# A minibinder against a Chthonomonadetes dioxygenase ferredoxin

The target was the ferredoxin subunit of a bifunctional 3-phenylpropionate/cinnamic acid dioxygenase from Chthonomonadetes.

Target sequence: MRKRYHEVARVGDVPPGTGIPIALPGDPECVLYCTEAGEHFASTALCPHQNERLDRGRLEGCEVVCRRHHLRFDLRTGDCTNAGGYWLRTLDVKVEGGSILVGVWEDD

Starting binder, a 63-residue miniprotein: QSFFKMLREWLKGEKRNEKAPEIIEKMGFTKEEKRLIIKIMNAPYIKIDELMKELEKLIEKNQ

A model of the two together, with the target as the first chain:
Amino acid sequence: MRKRYHEVARVGDVPPGTGIPIALPGDPECVLYCTEAGEHFASTALCPHQNERLDRGRLEGCEVVCRRHHLRFDLRTGDCTNAGGYWLRTLDVKVEGGSILVGVWEDD
Amino acid sequence: QSFFKMLREWLKGEKRNEKAPEIIEKMGFTKEEKRLIIKIMNAPYIKIDELMKELEKLIEKNQ
């Protein structure tokens, strides 16, 4: 088994301060984020509270804010920063040249 | 069981899991068990408990 990186977007495809839905092999829909500072992060798409889509939320610094009940998730760690008992799965992101790559675990 | 609880927390806890391939190969899981472990490592956290129950059943069946 190994981590394999997949191109999911080009630099500039994600407006700063937003997230867009992306699809990856063997996984539910994910979100690719770009902060106002130009950093990229990725997570699974559904808020763990009530399955609201996180691409529809707000991005404040490196936190995504779910639009339904305003749970906040640190995209660097997946921790919910304003409530207990919730975690968000994050994925590794690389920016190489003009490509935005997301890593997933795959069978050899 | 204590083993499956530890395995669940390990598979859930490490954001990068960079050592996971070496450790999983040494533990002697079957091909079918490895595929399910990979699914757990990529899954949303809300699905991990269900997938761990599937893995436990599969490991017990293969004993």
């Amino acid at each position: 088994m190994r981590k394999r990186y997949h191109e999911v977007a080009r630099v500039g495809d994600v407006p700063p301060g937003t997230g867009i839905p992306i699809a990856l092999p063997g996984d539910p829909e994910c979100v690719l984020y770009c902060t106002e500072a130009g950093e990229h992060f990725a997570s699974t798409a559904l808020c763990p509270h009530q399955n609201e889509r996180l691409d529809r939320g707000r991005l404040e610094g490196c936190e995504v804010v779910c639009r339904r009940h305003h749970l906040r998730f640190d995209l660097r760690t997946g921790d919910c920063t304003n409530a207990g008992g919730y975690w968000l799965r994050t994925l590794d992101v690389k920016v190489e040249g003009g490509s935005i790559l997301v890593g997933v675990w795959e069978d050899d | 069981q204590s083993f499956f609880k530890m395995l669940r927390e390990w598979l859930k806890g490490e954001k990068r899991n960079e050592k996971a391939p070496e450790i999983i190969e040494k533990m002697g899981f079957t091909k079918e068990e490895k595929r399910l472990i990979i699914k757990i490592m990529n899954a949303p956290y809300i699905k991990i408990d269900e997938l761990m129950k599937e893995l436990e059943k599969l490991i017990e069946k293969n004993q």

The structures described here, and every gain or loss in binding, are computational estimates rather than measurements.

At the start, binder helices 2 and 3 covered the target's M1 and W105. The loop after helix 1 reached the target's K3, T90 and D92, while the turn into helix 4 lay along its W87, L88 and R89. Each round made its changes on the running best.

## The M1–W105 patch and its flanks

In round 1, introducing R16Y+Y45S raised the binder's predicted affinity. R16 had formed a salt bridge with target D92 but sat near the similarly charged K3; tyrosine gave up both and rested against target W105. At 45, a tyrosine spread over target W87, L88 and R89 became a serine that touched W87 and hydrogen-bonded to its backbone, and binder I48 now reached W87 too. Either change could have been responsible, and both were carried forward.

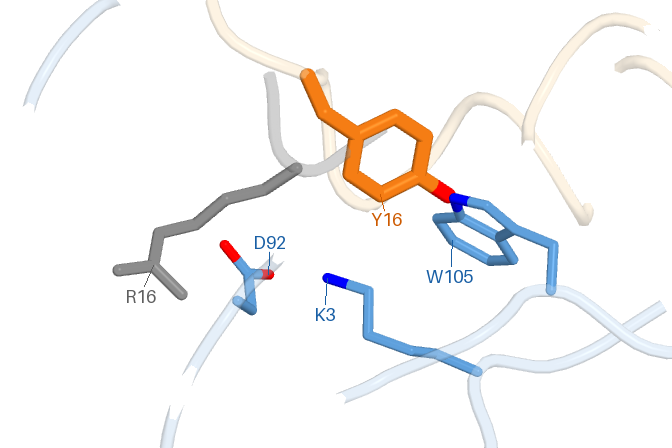
R16Y near target K3, D92 and W105, with the old side chain gray, the new one orange and target residues blue. Only one of the repeated predictions is pictured each time, with dashes for its possible hydrogen bonds; the text follows the consensus of the predictions, so the two can differ.

Against the running best, I38Y+A43V in round 2 was predicted to make a far poorer binder. The variant could not be placed reliably on the target. I38 had nestled against target M1, W105, E106 and D107, and A43 had made a backbone hydrogen bond with target R89. Both replacements were bulkier, so crowding at either position was plausible.

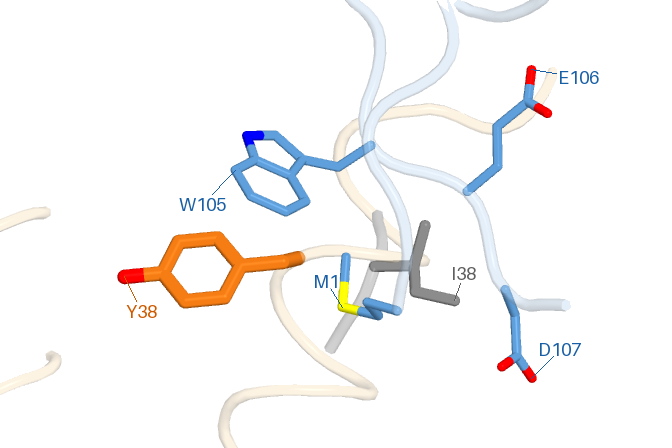
I38Y beside target M1, W105, E106 and D107.

Round 3 brought P21D+N42Q, and the computed verdict was strongly destabilizing for binding. No dependable complex emerged. P21 had lain against target M1 and W105, while N42 had touched W105 and hydrogen-bonded to its backbone. A charge beside that nonpolar patch, or an amide extended by one carbon, might each have upset the fit.

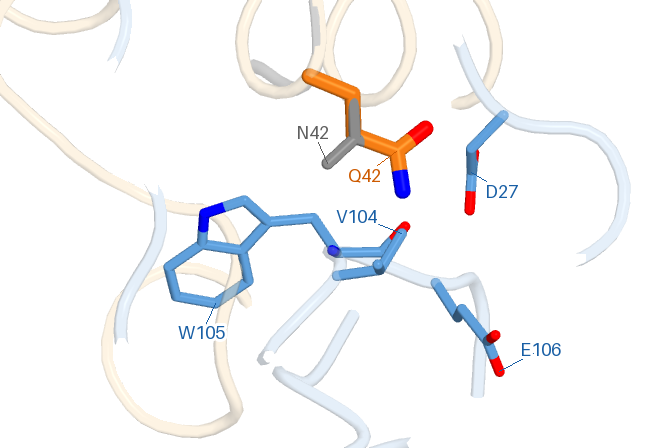
N42Q, overlaid on the earlier design's pose, with target D27, V104, W105 and E106.

Introducing K12M+I38L+P44N in round 4 lowered the predicted affinity. M12 leaned on target W87, which the lysine had only grazed, and made a backbone hydrogen bond with target R89. L38 kept the isoleucine's partners. N44 still met target T44 but lost the proline's contact with target P28, and binder E25 lost its hydrogen bond to the backbone of target M1. Those losses may have outweighed the gains.

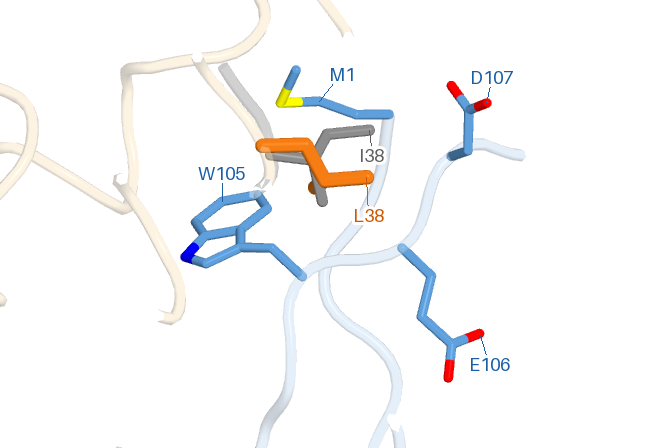
I38L beside target M1, W105, E106 and D107.

Round 5's I24E+I40Q left a poorer binder than the running best, by prediction. E24 stayed against target M1 and hydrogen-bonded to its backbone, but binder E25 lost its own such bond. Q40 preserved the backbone hydrogen bond with target R89, and binder A20 and I37 picked up target W105 and M1, respectively. The contacts did not explain the decline, though replacing isoleucines with polar residues may have cost hydrophobic burial.

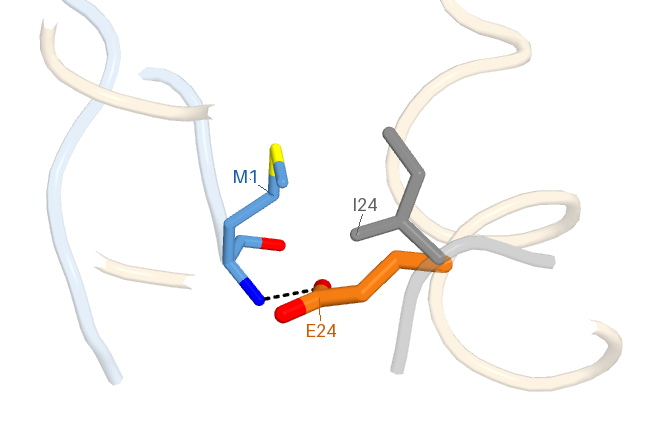
I24E next to target M1.

## The end of helix 1 and the loop beyond it

For G13K+A20M in round 6, the computed verdict was stabilizing for binding. G13 had only skimmed target T77 and W87, whereas lysine hydrogen-bonded to the T77 backbone and formed a salt bridge with target D79. Position 20 made no lasting contact before or after. Binder N17 gained target W105, although E18 approached the likewise acidic target D92 and E25 lost its bond to target M1. The lysine was the more obvious explanation, but was not tested alone. Both changes were kept.

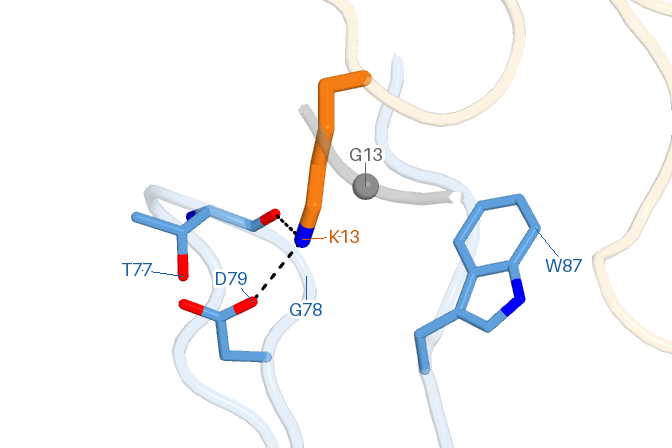
G13K with target T77, G78, D79 and W87.

In round 7, introducing K12L+P21D reduced the expected affinity. L12 still touched target W87, but backbone hydrogen bonds from binder positions 11 and 12 to target R89 disappeared, as did the K13 salt bridge and the contact of N17 with target W105. D21 fell away from target M1 and W105, consistent with a carboxylate suiting that surface poorly. A complex was still modelled, so P21D did not invariably abolish the pose.

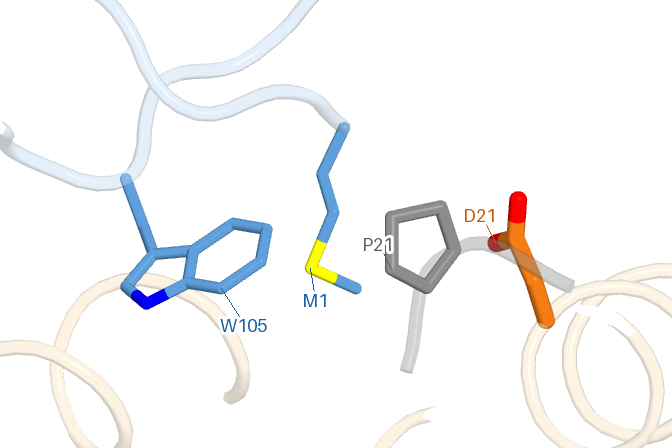
P21D near target M1 and W105.

Against the running best, round 8's L7F+K19P+E50A was predicted to give a better binder. None of these positions held a persistent contact with the target, before or after, so the effect was presumably indirect; proline, for instance, can stiffen a loop. Binder W10 came to rest on target W105, and K13 traded its salt bridge with target D79 for one with D92, plus a hydrogen bond to T90. Binder L11 and K12 lost their backbone bonds to target R89. All three changes went forward.

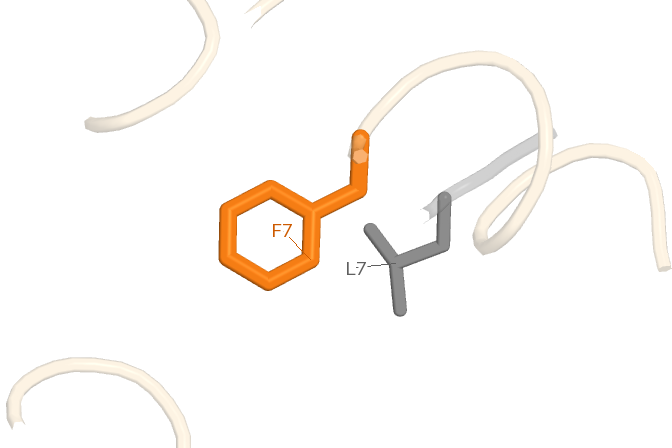
L7F, with no target residue near enough to be drawn.

Round 9 tried K12N+I38V, which was computed to destabilize binding. K12 had lain against target W87, but the shorter asparagine only brushed W87 and T77. V38 retained the isoleucine's partners with one carbon fewer. Thinner nonpolar coverage at either position could have accounted for the drop.

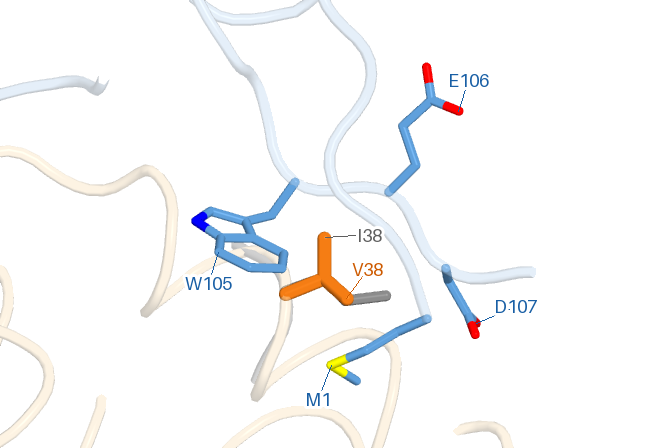
I38V beside target M1, W105, E106 and D107.

Introducing K13N+Y16R+S45H in round 10 weakened predicted binding. N13 let go of target T90 and D92. Y16, which by then touched and hydrogen-bonded to D92, became an arginine that turned to target T77 and formed a salt bridge with D79. H45 touched target P48 and W87 but lacked the serine's backbone hydrogen bond. Binder E14 paired with target K3, though close to the acidic D92, and binder K34 reached target D107. These new contacts apparently did not replace the lost polar ones.

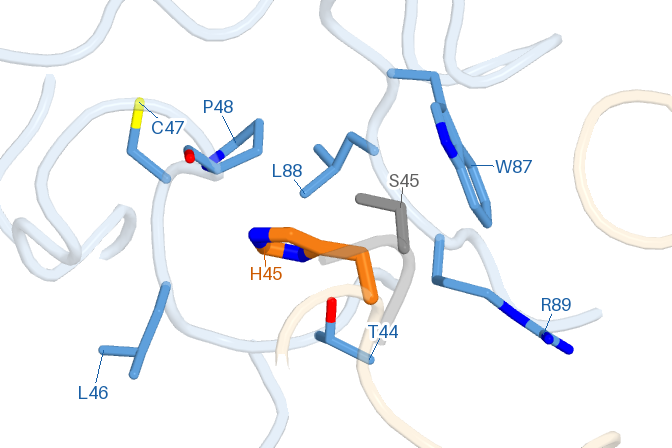
S45H among target T44, P48, W87, L88 and R89.

With K12M+K13F, round 11 was expected to leave the binder poorer than the running best. M12 rested on target W87 just as lysine had, and binder K34 gained target D107. Phenylalanine at 13 could supply neither the hydrogen bond to target T90 nor the salt bridge with D92, and found no stable partner. That was the likelier cause, echoing N13.

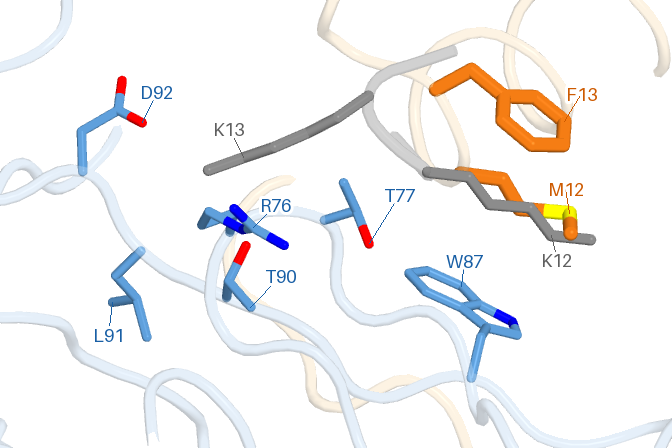
K13F and K12M with target T77, W87, T90 and D92.

## Helix 3 and the turn into helix 4

The modelled verdict on I38R+N42D in round 12 was severely destabilizing, with no trustworthy binding mode. Arginine put a long, charged chain where isoleucine had fitted against target M1 and W105, and the nearby acidic E106 and D107 evidently offered no rescue. Aspartate kept the size of N42 but lacked its amide hydrogen-bond donor, which may have been what engaged the W105 backbone.

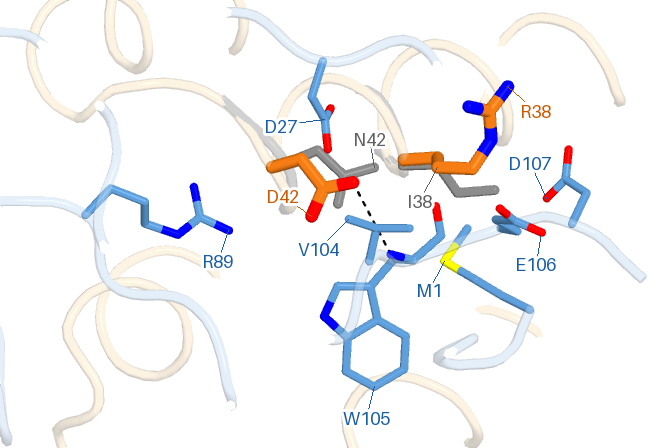
I38R and N42D with target M1, W105, E106 and D107.

Introducing K34A+N42Y in round 13 cut the predicted affinity sharply. Here too the binder's placement was uncertain. Alanine removed the long side chain that had touched target M1, and tyrosine put a large ring where N42 had bonded to the backbone of target W105. Glutamine, aspartate and tyrosine at 42 had each accompanied loss of the pose, suggesting a need for asparagine's length and chemistry together, though none was tested alone.

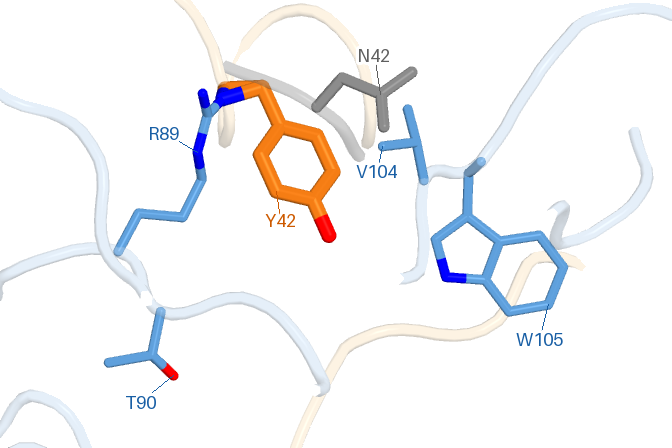
N42Y with target R89, T90, V104 and W105.

Relative to the running best, M41I+A43Y+I46S in round 14 was predicted to produce a much poorer binder. I41 kept the methionine's contacts with target M1, W105 and R89. Y43 lost the alanine's backbone hydrogen bond with R89 and only grazed that residue and target P28. S46 stayed against target P48 and added a hydrogen bond to N51. Binder P44 gained target P28, but I38 slipped off target W105. As with valine earlier, extra bulk at 43 may have displaced the turn.

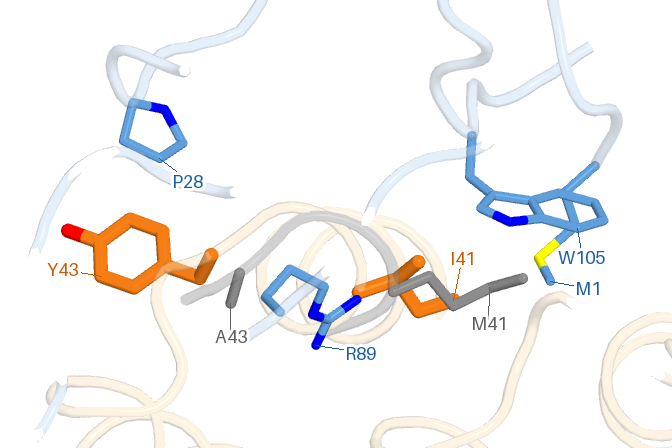
M41I and A43Y with target M1, P28, R89 and W105.

Round 15 combined Y16R+S45H+I46K, computed to be heavily destabilizing for binding. This time R16 left target D92 and sat near the positive target K3, with no compensating salt bridge. H45 again touched target P48 and W87 without the serine's hydrogen bond. K46 abandoned the isoleucine's contact with P48 and made only glancing contact with target L46 and N51. Each change removed an interaction, so all may have contributed.

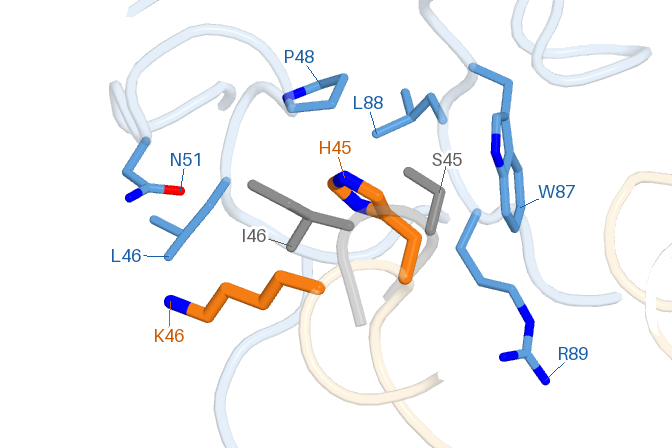
S45H and I46K with target L46, P48, N51 and W87.

In round 16, introducing P21E+A43M+S45H greatly lowered the predicted affinity. The model gave no reliable arrangement from which to read new contacts. The changes repeated earlier themes: an acid where P21 met target M1 and W105, a larger residue where A43 bonded to target R89, and histidine where S45 bonded to target W87. Their shares could not be separated.

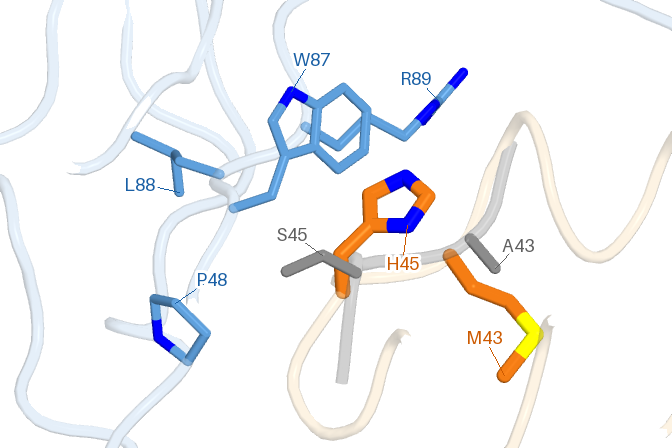
S45H and A43M with target P48, W87, L88 and R89.

## The whole interface

The best design came from round 8 and carried L7F+G13K+R16Y+K19P+A20M+Y45S+E50A. It was predicted to bind far better than the start, and its interface was modelled with confidence.

Final sequence: QSFFKMFREWLKKEKYNEPMPEIIEKMGFTKEEKRLIIKIMNAPSIKIDALMKELEKLIEKNQ

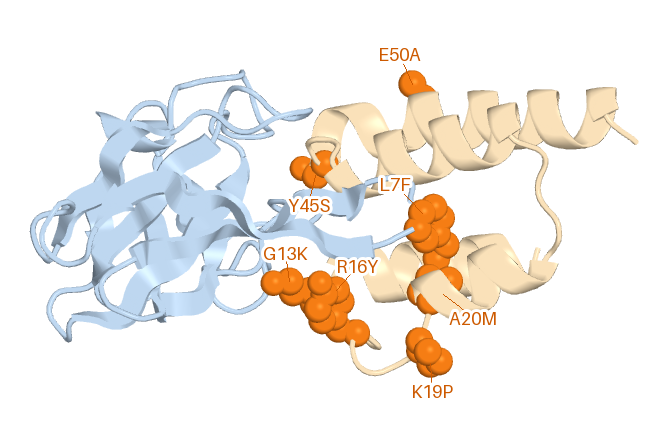
The final complex, with the target pale blue, the binder pale orange and side chains that differ from the start as orange spheres.

Because changes always came in groups, the preferences at individual positions remained inferences. The predictions favored a close-fitting, largely nonpolar cover for target M1 and W105, supplied by binder W10, P21, I24, I38 and M41, with N42 hydrogen-bonding to the W105 backbone. On one flank, they favored a lysine at 13 for target T90 and D92, and a tyrosine at 16 that could bond to D92 without bringing positive charge toward target K3. On the other, they favored a small alanine at 43 beside target R89, a serine at 45 for the W87 backbone, K12 and I48 against W87, and a nonpolar I46 against target P48.

By the same predictions, the things to avoid were acids at binder positions 21 and 24, bulk at 43, histidine at 45, loss of the lysine at 13, and replacement of K12, I38 or N42, even by similar residues.